The starting design is a 67-residue minibinder that rests two helices and the loop between them against a peptidyl-prolyl cis-trans isomerase from Euteleosteomorpha. All structures and binding effects are computed from a model, not measured.

Target sequence: MLIHNKRNPMGEKEGHRRAGQELKTTCIENKLLTVVSCAVTPSLLRCNSELKVENVATTTNMGDEENLPSGWEKRMSRSSGKVYYFNHITNASQWERPVGDGRGEPEKVRCSHLLVKHNQSRRPSSWREQNITRSKDEALDLIQKYIEQIKSGEEKFESLASQFSDCSSAKNGGDLGVFGRGQMQKPFEDASFALKVGDMSGPVFTDSGVHIILRTG

Starting binder sequence: QIIIRIIIRILMRILDERRERRIREYRRMREYYENNGGDGDGYYFAPDDETPEDIMIMQIIMALKKQ

Predicted structure:
Amino acid sequence: MLIHNKRNPMGEKEGHRRAGQELKTTCIENKLLTVVSCAVTPSLLRCNSELKVENVATTTNMGDEENLPSGWEKRMSRSSGKVYYFNHITNASQWERPVGDGRGEPEKVRCSHLLVKHNQSRRPSSWREQNITRSKDEALDLIQKYIEQIKSGEEKFESLASQFSDCSSAKNGGDLGVFGRGQMQKPFEDASFALKVGDMSGPVFTDSGVHIILRTG
Amino acid sequence: QIIIRIIIRILMRILDERRERRIREYRRMREYYENNGGDGDGYYFAPDDETPEDIMIMQIIMALKKQ
């Protein structure tokens, strides 16, 4: 059994579990969400992976009918009251409405990744560490920290992958080269093919551990 | 310095070729099972499918990069 059906909503917490990236909006009129507004990106900026509090997978039917690209859904940030968008295939979040490019799915993609293994990984050993003891939750916390560092510009993806990835692709900034469908573990493949060039996933779980995936081609 | 960079390049190429070979083998096994009524889900390549030899080569690369 290589695939576990496990849903892991993006951490929302801004003042909570992730780097609190914030932009203020002073026009919150939605009475339904009078919660403390941490930060919201008005529109052209990517939302950090902050989801409010315990934003459960039981997302409400928050809005209008949606004509969103595959995997995307509209959600409401409890901390700010602003609408954002989440992709359940890549676990990516952003404030801007995603746009489809009208093209069909690519035949091949090029991706890089950063892998953090944990004690439940199918092989809890890597070039960095002979016996990996961190828990799955700790691995996810690390991945979310790295995502925040990359989104804030504090760190580059390739730099973090070279230093901290538990995969030997760290030798080249996490680059895995070009691949088509039918090659990689399914959750990894599905997330990779759902990204646009230049886009980064949220946490992606496989039997290997927790990944960040960056599509480079 | 130049010699070390050449060695690193060769080792990185070797790791890439070993990974590509494993990907082809997994594809062959998946096709075999699917053609024989099986479910090939167990034959997808994982990016961390590394042998002890791959790990050793990787550790050599990283040690050389520190020089």

The binder's first helix runs from target Lys171, which it meets with Met12, Leu15 and Asp16, past target Leu176 to target Gly182 and Gln183. In the binder's loop, Phe45 pairs its backbone with that of target Gln183 and Gln185, while the acidic Asp48, Asp49 and Glu50 engage target Lys117, Arg122 and Ser168, respectively. The second helix gathers Ile55, Met58, Gln59 and Met62 around target Trp127, and its Lys65 reaches back to target Lys171. Each mutant is compared with its parent, the best design at that point, and every edit refers to a binder position.

The first mutant is M12Y+Y44S+A46W. In the parent, Met12 lies against target Lys171 and Asn172, while in the loop Tyr44 covers target Gly182, Met184 and Gln185, and Ala46 touches that same glutamine. The predicted effect on affinity is strongly detrimental, and the parent is kept. The mutant cannot be placed reliably on the target. Losing the ring at position 44 or adding bulk at the other sites could be responsible, but the edits cannot be separated.

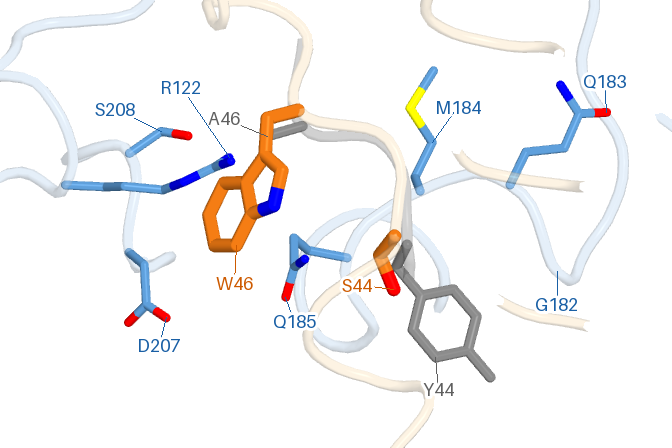
Close-up of Y44S+A46W near target Gly182, Met184 and Gln185, with old side chains in gray, new ones in orange and target residues in blue. Here and below, any dashes link polar atoms that lie close in one sampled model; the discussion ignores those that don't recur across predictions.

F45L+A46I+M62L alters the loop and second helix. Besides its backbone pairing, binder Phe45 leans on target Met184; Ala46 meets target Gln185, and Met62 meets target Trp127. In summary, the prediction is a large setback, so the edits are dropped. No dependable bound arrangement emerges. All the replacements are hydrophobic, which suggests that shape matters at one or more of these sites.

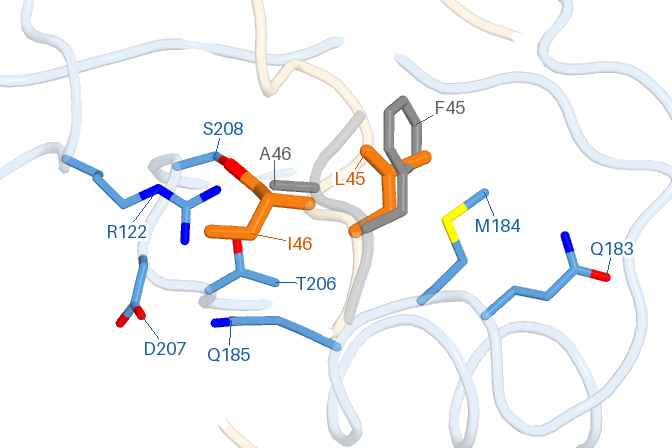
Close-up of F45L+A46I with target Gln183, Met184 and Gln185.

I23V+R27L+K65R changes both helices. Binder Ile23 and Arg27 rest on target Gln183, and binder Lys65 donates a hydrogen bond to the backbone of target Lys171. With this change, the modelled hold on the target is tighter, and the mutant becomes the parent. Val23 and Arg65 preserve the old contacts, while Leu27 only grazes target Gly182 and Gln183. Binder Phe45 shifts its packing from target Met184 to Gln183, and binder Pro47 leaves target Phe188. These contacts do not reveal which edit supplies the gain.

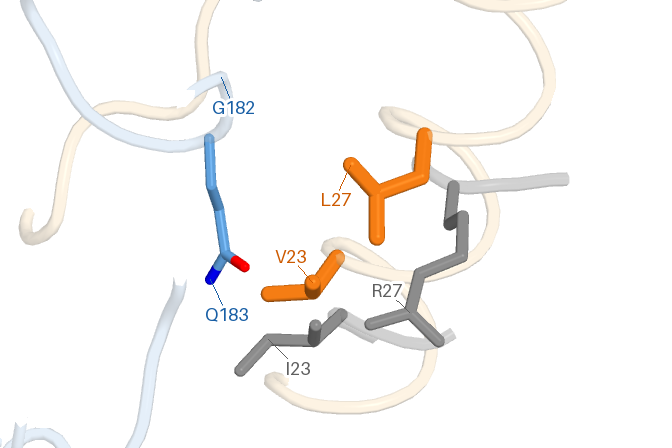
Close-up of I23V+R27L beside target Gly182 and Gln183.

R65V replaces the newly installed arginine, which bonds to the backbone of target Lys171 from the end of the second helix. Predicted binding strength is far lower than for the parent, and Arg65 stays. The model finds no convincing placement. Valine has no side-chain hydrogen-bond donor and is less suited to a helix, either of which could explain the loss.

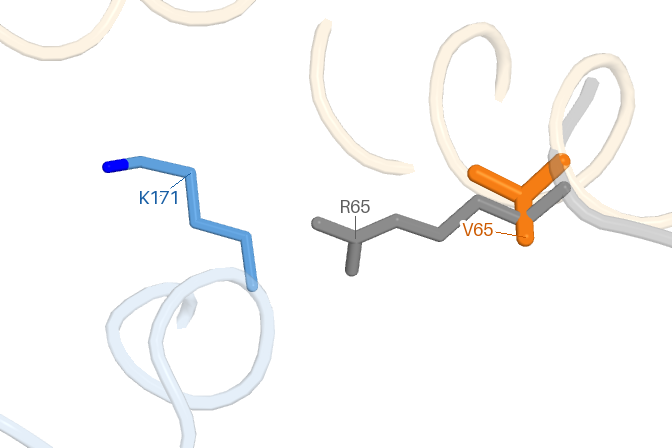
Close-up of R65V with target Lys171.

R30F edits the first helix where Arg30 lies against target Gly182 and hydrogen-bonds to its backbone. When introduced into this binder, it is predicted to impair binding severely, and it is not retained. The bound position becomes uncertain. A phenyl ring cannot donate a hydrogen bond to an exposed backbone carbonyl, so the edit probably removes a polar anchor.

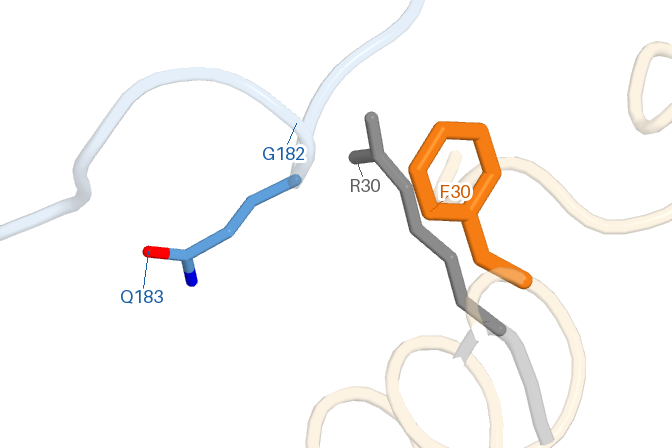
Close-up of R30F next to target Gly182 and Gln183.

A46R lengthens a small loop residue whose contact is with target Gln185. In this mutant, computed recognition of the target is better, and the edit is carried forward. Arg46 still touches target Gln185, forms a salt bridge with target Asp207 and lies along target Arg122 despite their like charges. Elsewhere, binder Arg19 bonds to the backbone of target Asp175, and binder Asp48 meets target Cys167. Binder Phe45 regains target Met184 but loses its backbone bond to target Gln185. The new salt bridge plausibly outweighs the nearby repulsion.

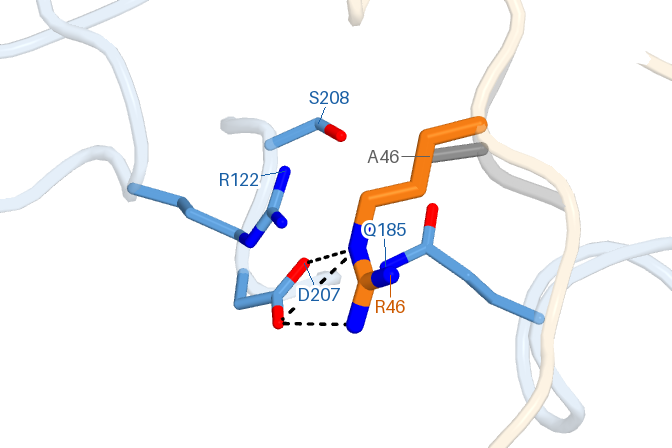
Close-up of A46R among target Arg122, Gln185 and Asp207.

R65K restores the original lysine where binder Arg65 bonds to the backbone of target Lys171. The expected effect on affinity is detrimental, so the parent stands. Lys65 makes the same hydrogen bond, leaving the difference unexplained by contacts, although arginine's broader head group may offer better geometry. The result suggests that K65R contributes to the earlier combined gain.

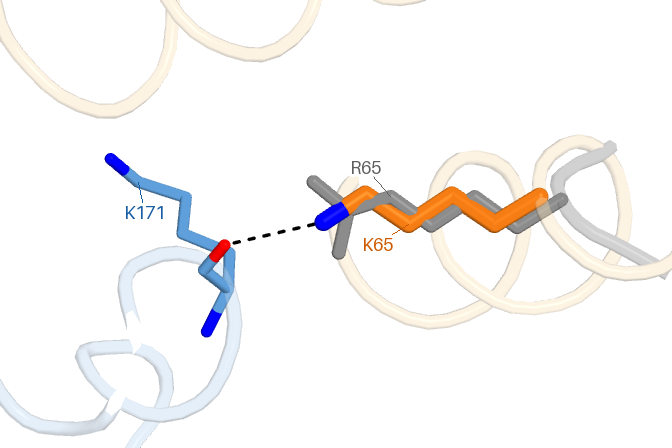
Close-up of R65K at target Lys171, with the old binder laid onto the new pose.

D16E+E34Y+R46A involves the binder's salt bridges from Asp16 to target Lys171 and from Arg46 to target Asp207, along with Glu34, a first-helix residue with no lasting target contact. The computed result amounts to a major setback, and the parent is unchanged. No trustworthy complex is obtained. Removing Arg46 presumably costs something, but earlier designs dock with alanine there, so the other edits may add to the damage.

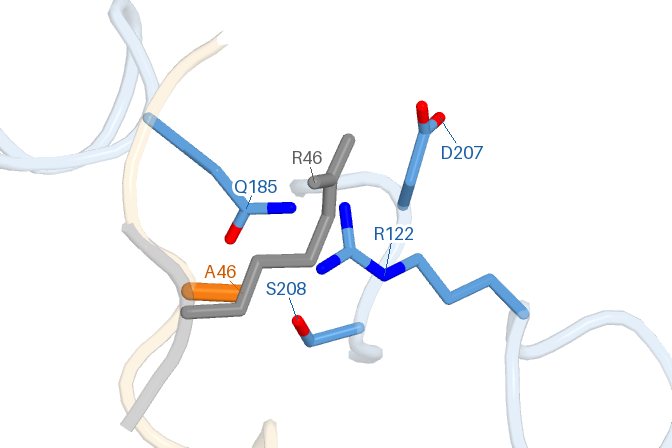
Close-up of R46A with target Arg122, Gln185 and Asp207.

I61E puts an acid in the second helix, where Ile61 only brushes target Lys171. The change leaves the predicted hold much looser, and it is discarded. Although glutamate might in principle pair with that lysine, the binder has no well-defined position. So marginal a contact hardly explains the loss; isoleucine may instead support the binder's own fold.

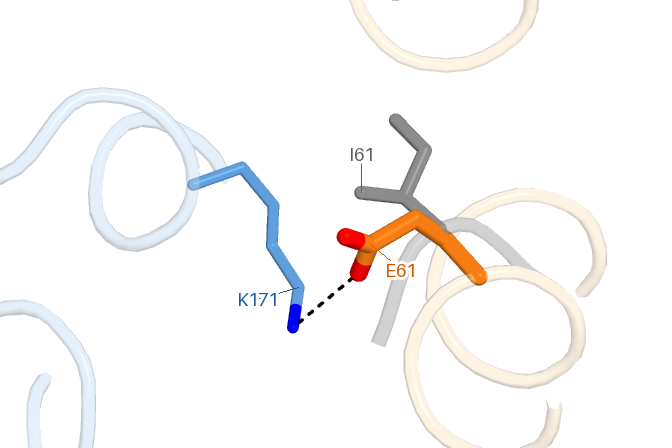
Close-up of I61E near target Lys171.

Y44W+D49N+I55L spans the loop and second helix. In the parent, Tyr44 covers target Met184 and Gln185, Asp49 pairs with target Arg122 and Arg123, and Ile55 sits against target Ser126 and Trp127. Modelled binding strength falls far below that of the parent, which is kept. The new contacts cannot be assigned reliably. Neutralizing an acid that faces arginines is a plausible cause, though the larger ring or the altered branching could also contribute.

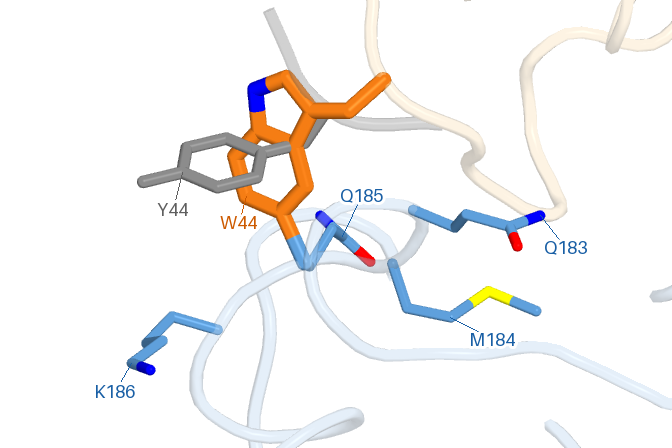
Close-up of Y44W with target Met184, Gln185 and Lys186.

I55Y alone places an aromatic ring where binder Ile55 meets target Ser126 and Trp127. Introduced into the parent, it is expected to impair binding greatly, so isoleucine remains. Tyr55 keeps those neighbors and adds packing and a backbone hydrogen bond with target Ser125. However, binder Gln59 no longer lies against target Trp127, and binder Arg19 loses both its bond to target Asp175 and its proximity to target Lys171. The larger side chain may gain local contacts by displacing the rest of the binder.

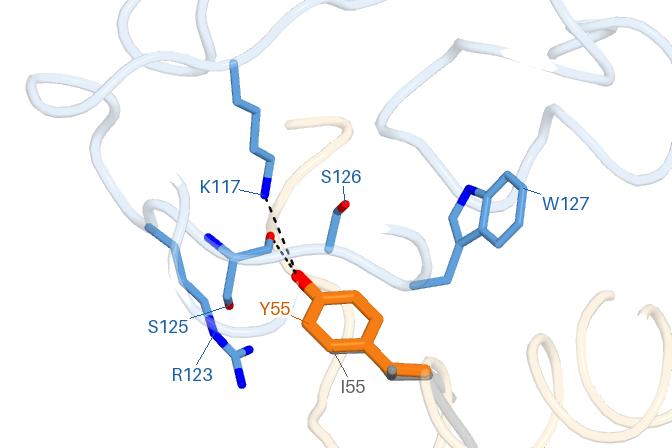
Close-up of I55Y beside target Ser125, Ser126 and Trp127.

R19Y replaces a first-helix arginine that rests on target Leu176 and bonds to the backbone of target Asp175, close to the positive charge of target Lys171. Predicted recognition of the target is better in this mutant, which becomes the parent. Tyr19 keeps the leucine contact and gives up the hydrogen bond. Relief of charge repulsion, together with a ring suited to a hydrophobic neighbor, probably more than compensates.

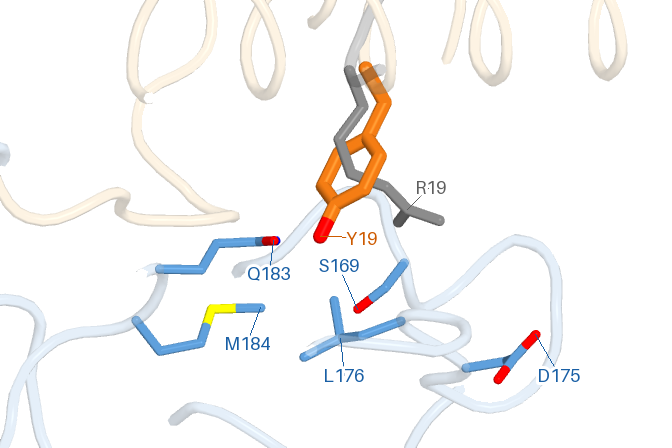
Close-up of R19Y with target Asp175 and Leu176.

E34R reverses the charge of binder Glu34, which has no persistent partner on the target. Essentially no effect on affinity is expected, and the parent is retained. Arg34 likewise makes no stable contact, consistent with this part of the first helix lying outside the interface.

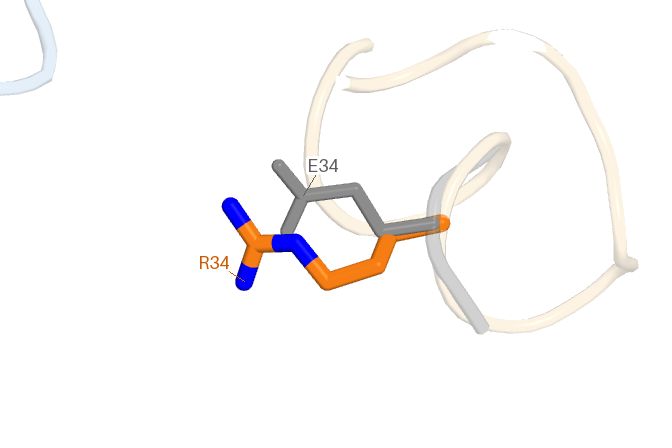
Close-up of E34R, with the old binder laid onto the new pose and no target residue near enough to draw.

V23K puts a long, charged side chain in the first helix, where Val23 now only skims target Gln183. Overall, this is predicted to be a neutral change, and it is not adopted. Lys23 hydrogen-bonds to the backbone of target Val178, and binder Tyr19 to that of target Leu176, while binder Phe45 loses its packing against target Gln183. That loss and the cost of ordering a flexible lysine may cancel the added bonds.

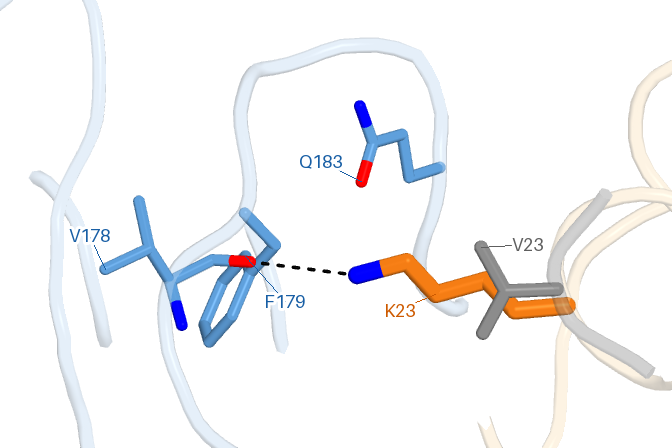
Close-up of V23K near target Val178, Phe179 and Gln183.

D16S+Y44F+R46V alters binder Asp16 and Arg46, the charged partners of target Lys171 and Asp207, and removes the hydroxyl from binder Tyr44, which lies over target Met184 and Gln185. After this change, the computed hold is far looser, and the parent stays. The model cannot settle on a binding arrangement. Loss of the salt bridges is a likely reason, but no edit is tested alone.

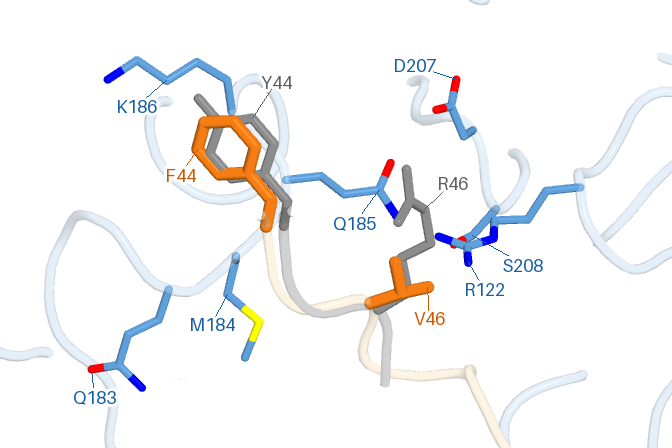
Close-up of Y44F+R46V with target Arg122, Met184, Gln185 and Asp207.

D41E lengthens binder Asp41, a loop residue without sustained target contact. Predicted binding strength seems about level with that of the parent, so aspartate is kept. Glu41 also finds no steady partner, and an extra methylene with unchanged charge probably matters little here.

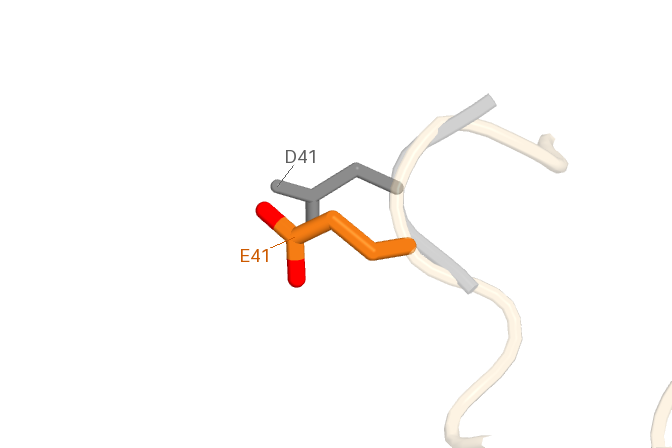
Close-up of D41E, with no target residue close enough to be shown.

L15Y+Y26F+R30E lies along the first helix. In the parent, Leu15 touches target Lys171, Tyr26 touches target Gln183, and Arg30 bonds to the backbone of target Gly182. When introduced together, these edits are predicted to impair binding, and they are not kept. Tyr15 reaches target Ser168 as well as Lys171, and Phe26 retains the glutamine contact, but Glu30 loses the hydrogen bond and scarcely reaches the glycine. Binder Tyr19 and Ile55 also part from target Leu176 and Ser126, respectively. Loss of the Arg30 anchor would agree with R30F, although the other edits may share responsibility.

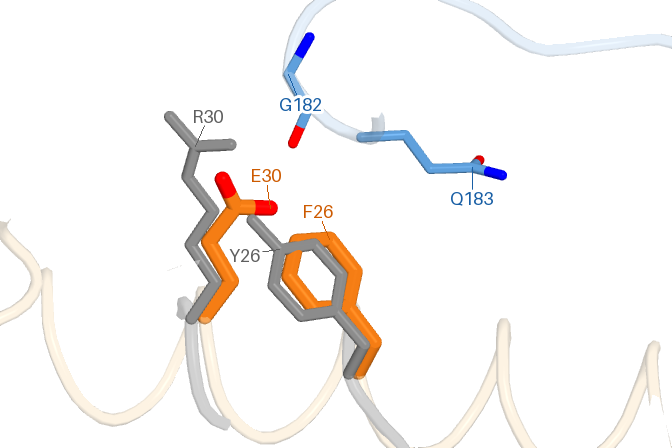
Close-up of Y26F+R30E beside target Gly182 and Gln183.

The best design overall is R19Y+I23V+R27L+A46R+K65R. It is predicted to bind far better than the starting design, and its interface is modelled with confidence.

Final binder sequence: QIIIRIIIRILMRILDERYERRVREYLRMREYYENNGGDGDGYYFRPDDETPEDIMIMQIIMALRKQ

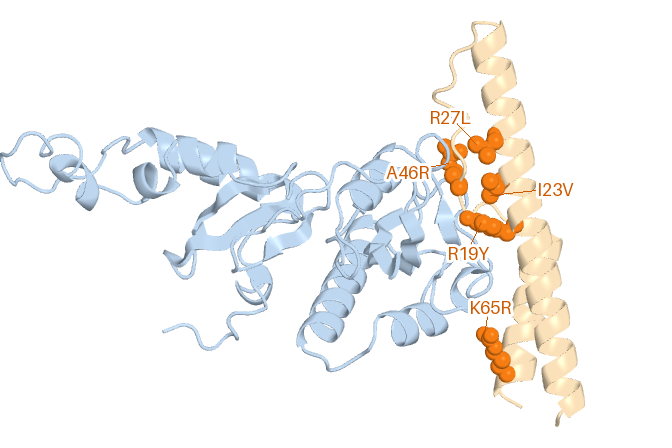
The whole final complex, with the target in pale blue, the binder in pale orange and side chains that differ from the start as orange spheres.

Against this target, the predictions favor long polar side chains that reach backbone groups or opposite charges, combined with closely fitted hydrophobic packing. Single edits give the clearest support to binder Arg30 at the backbone of target Gly182, binder Arg65 at the backbone of target Lys171, and binder Arg46 opposite target Asp207. They also favor tyrosine over arginine at binder position 19, against target Leu176, and isoleucine over tyrosine at position 55 and over glutamate at position 61.

The modelled interface further rests on binder Asp16, Asp48 and Asp49 facing the target's lysines and arginines, binder Glu50 bonding to target Ser168, and the binder's aromatic Tyr44 and Phe45 along target Gln183 to Gln185. Binder Met58, Gln59 and Met62 complete the packing around target Trp127. These residues are either unedited or changed only in combination, so their individual requirements are less certain. Binder positions 23, 34 and 41 tolerate the single edits tried. The predictions disfavor removing the backbone anchors or salt bridges and adding bulk beside target Trp127, even when the larger residue makes new contacts of its own.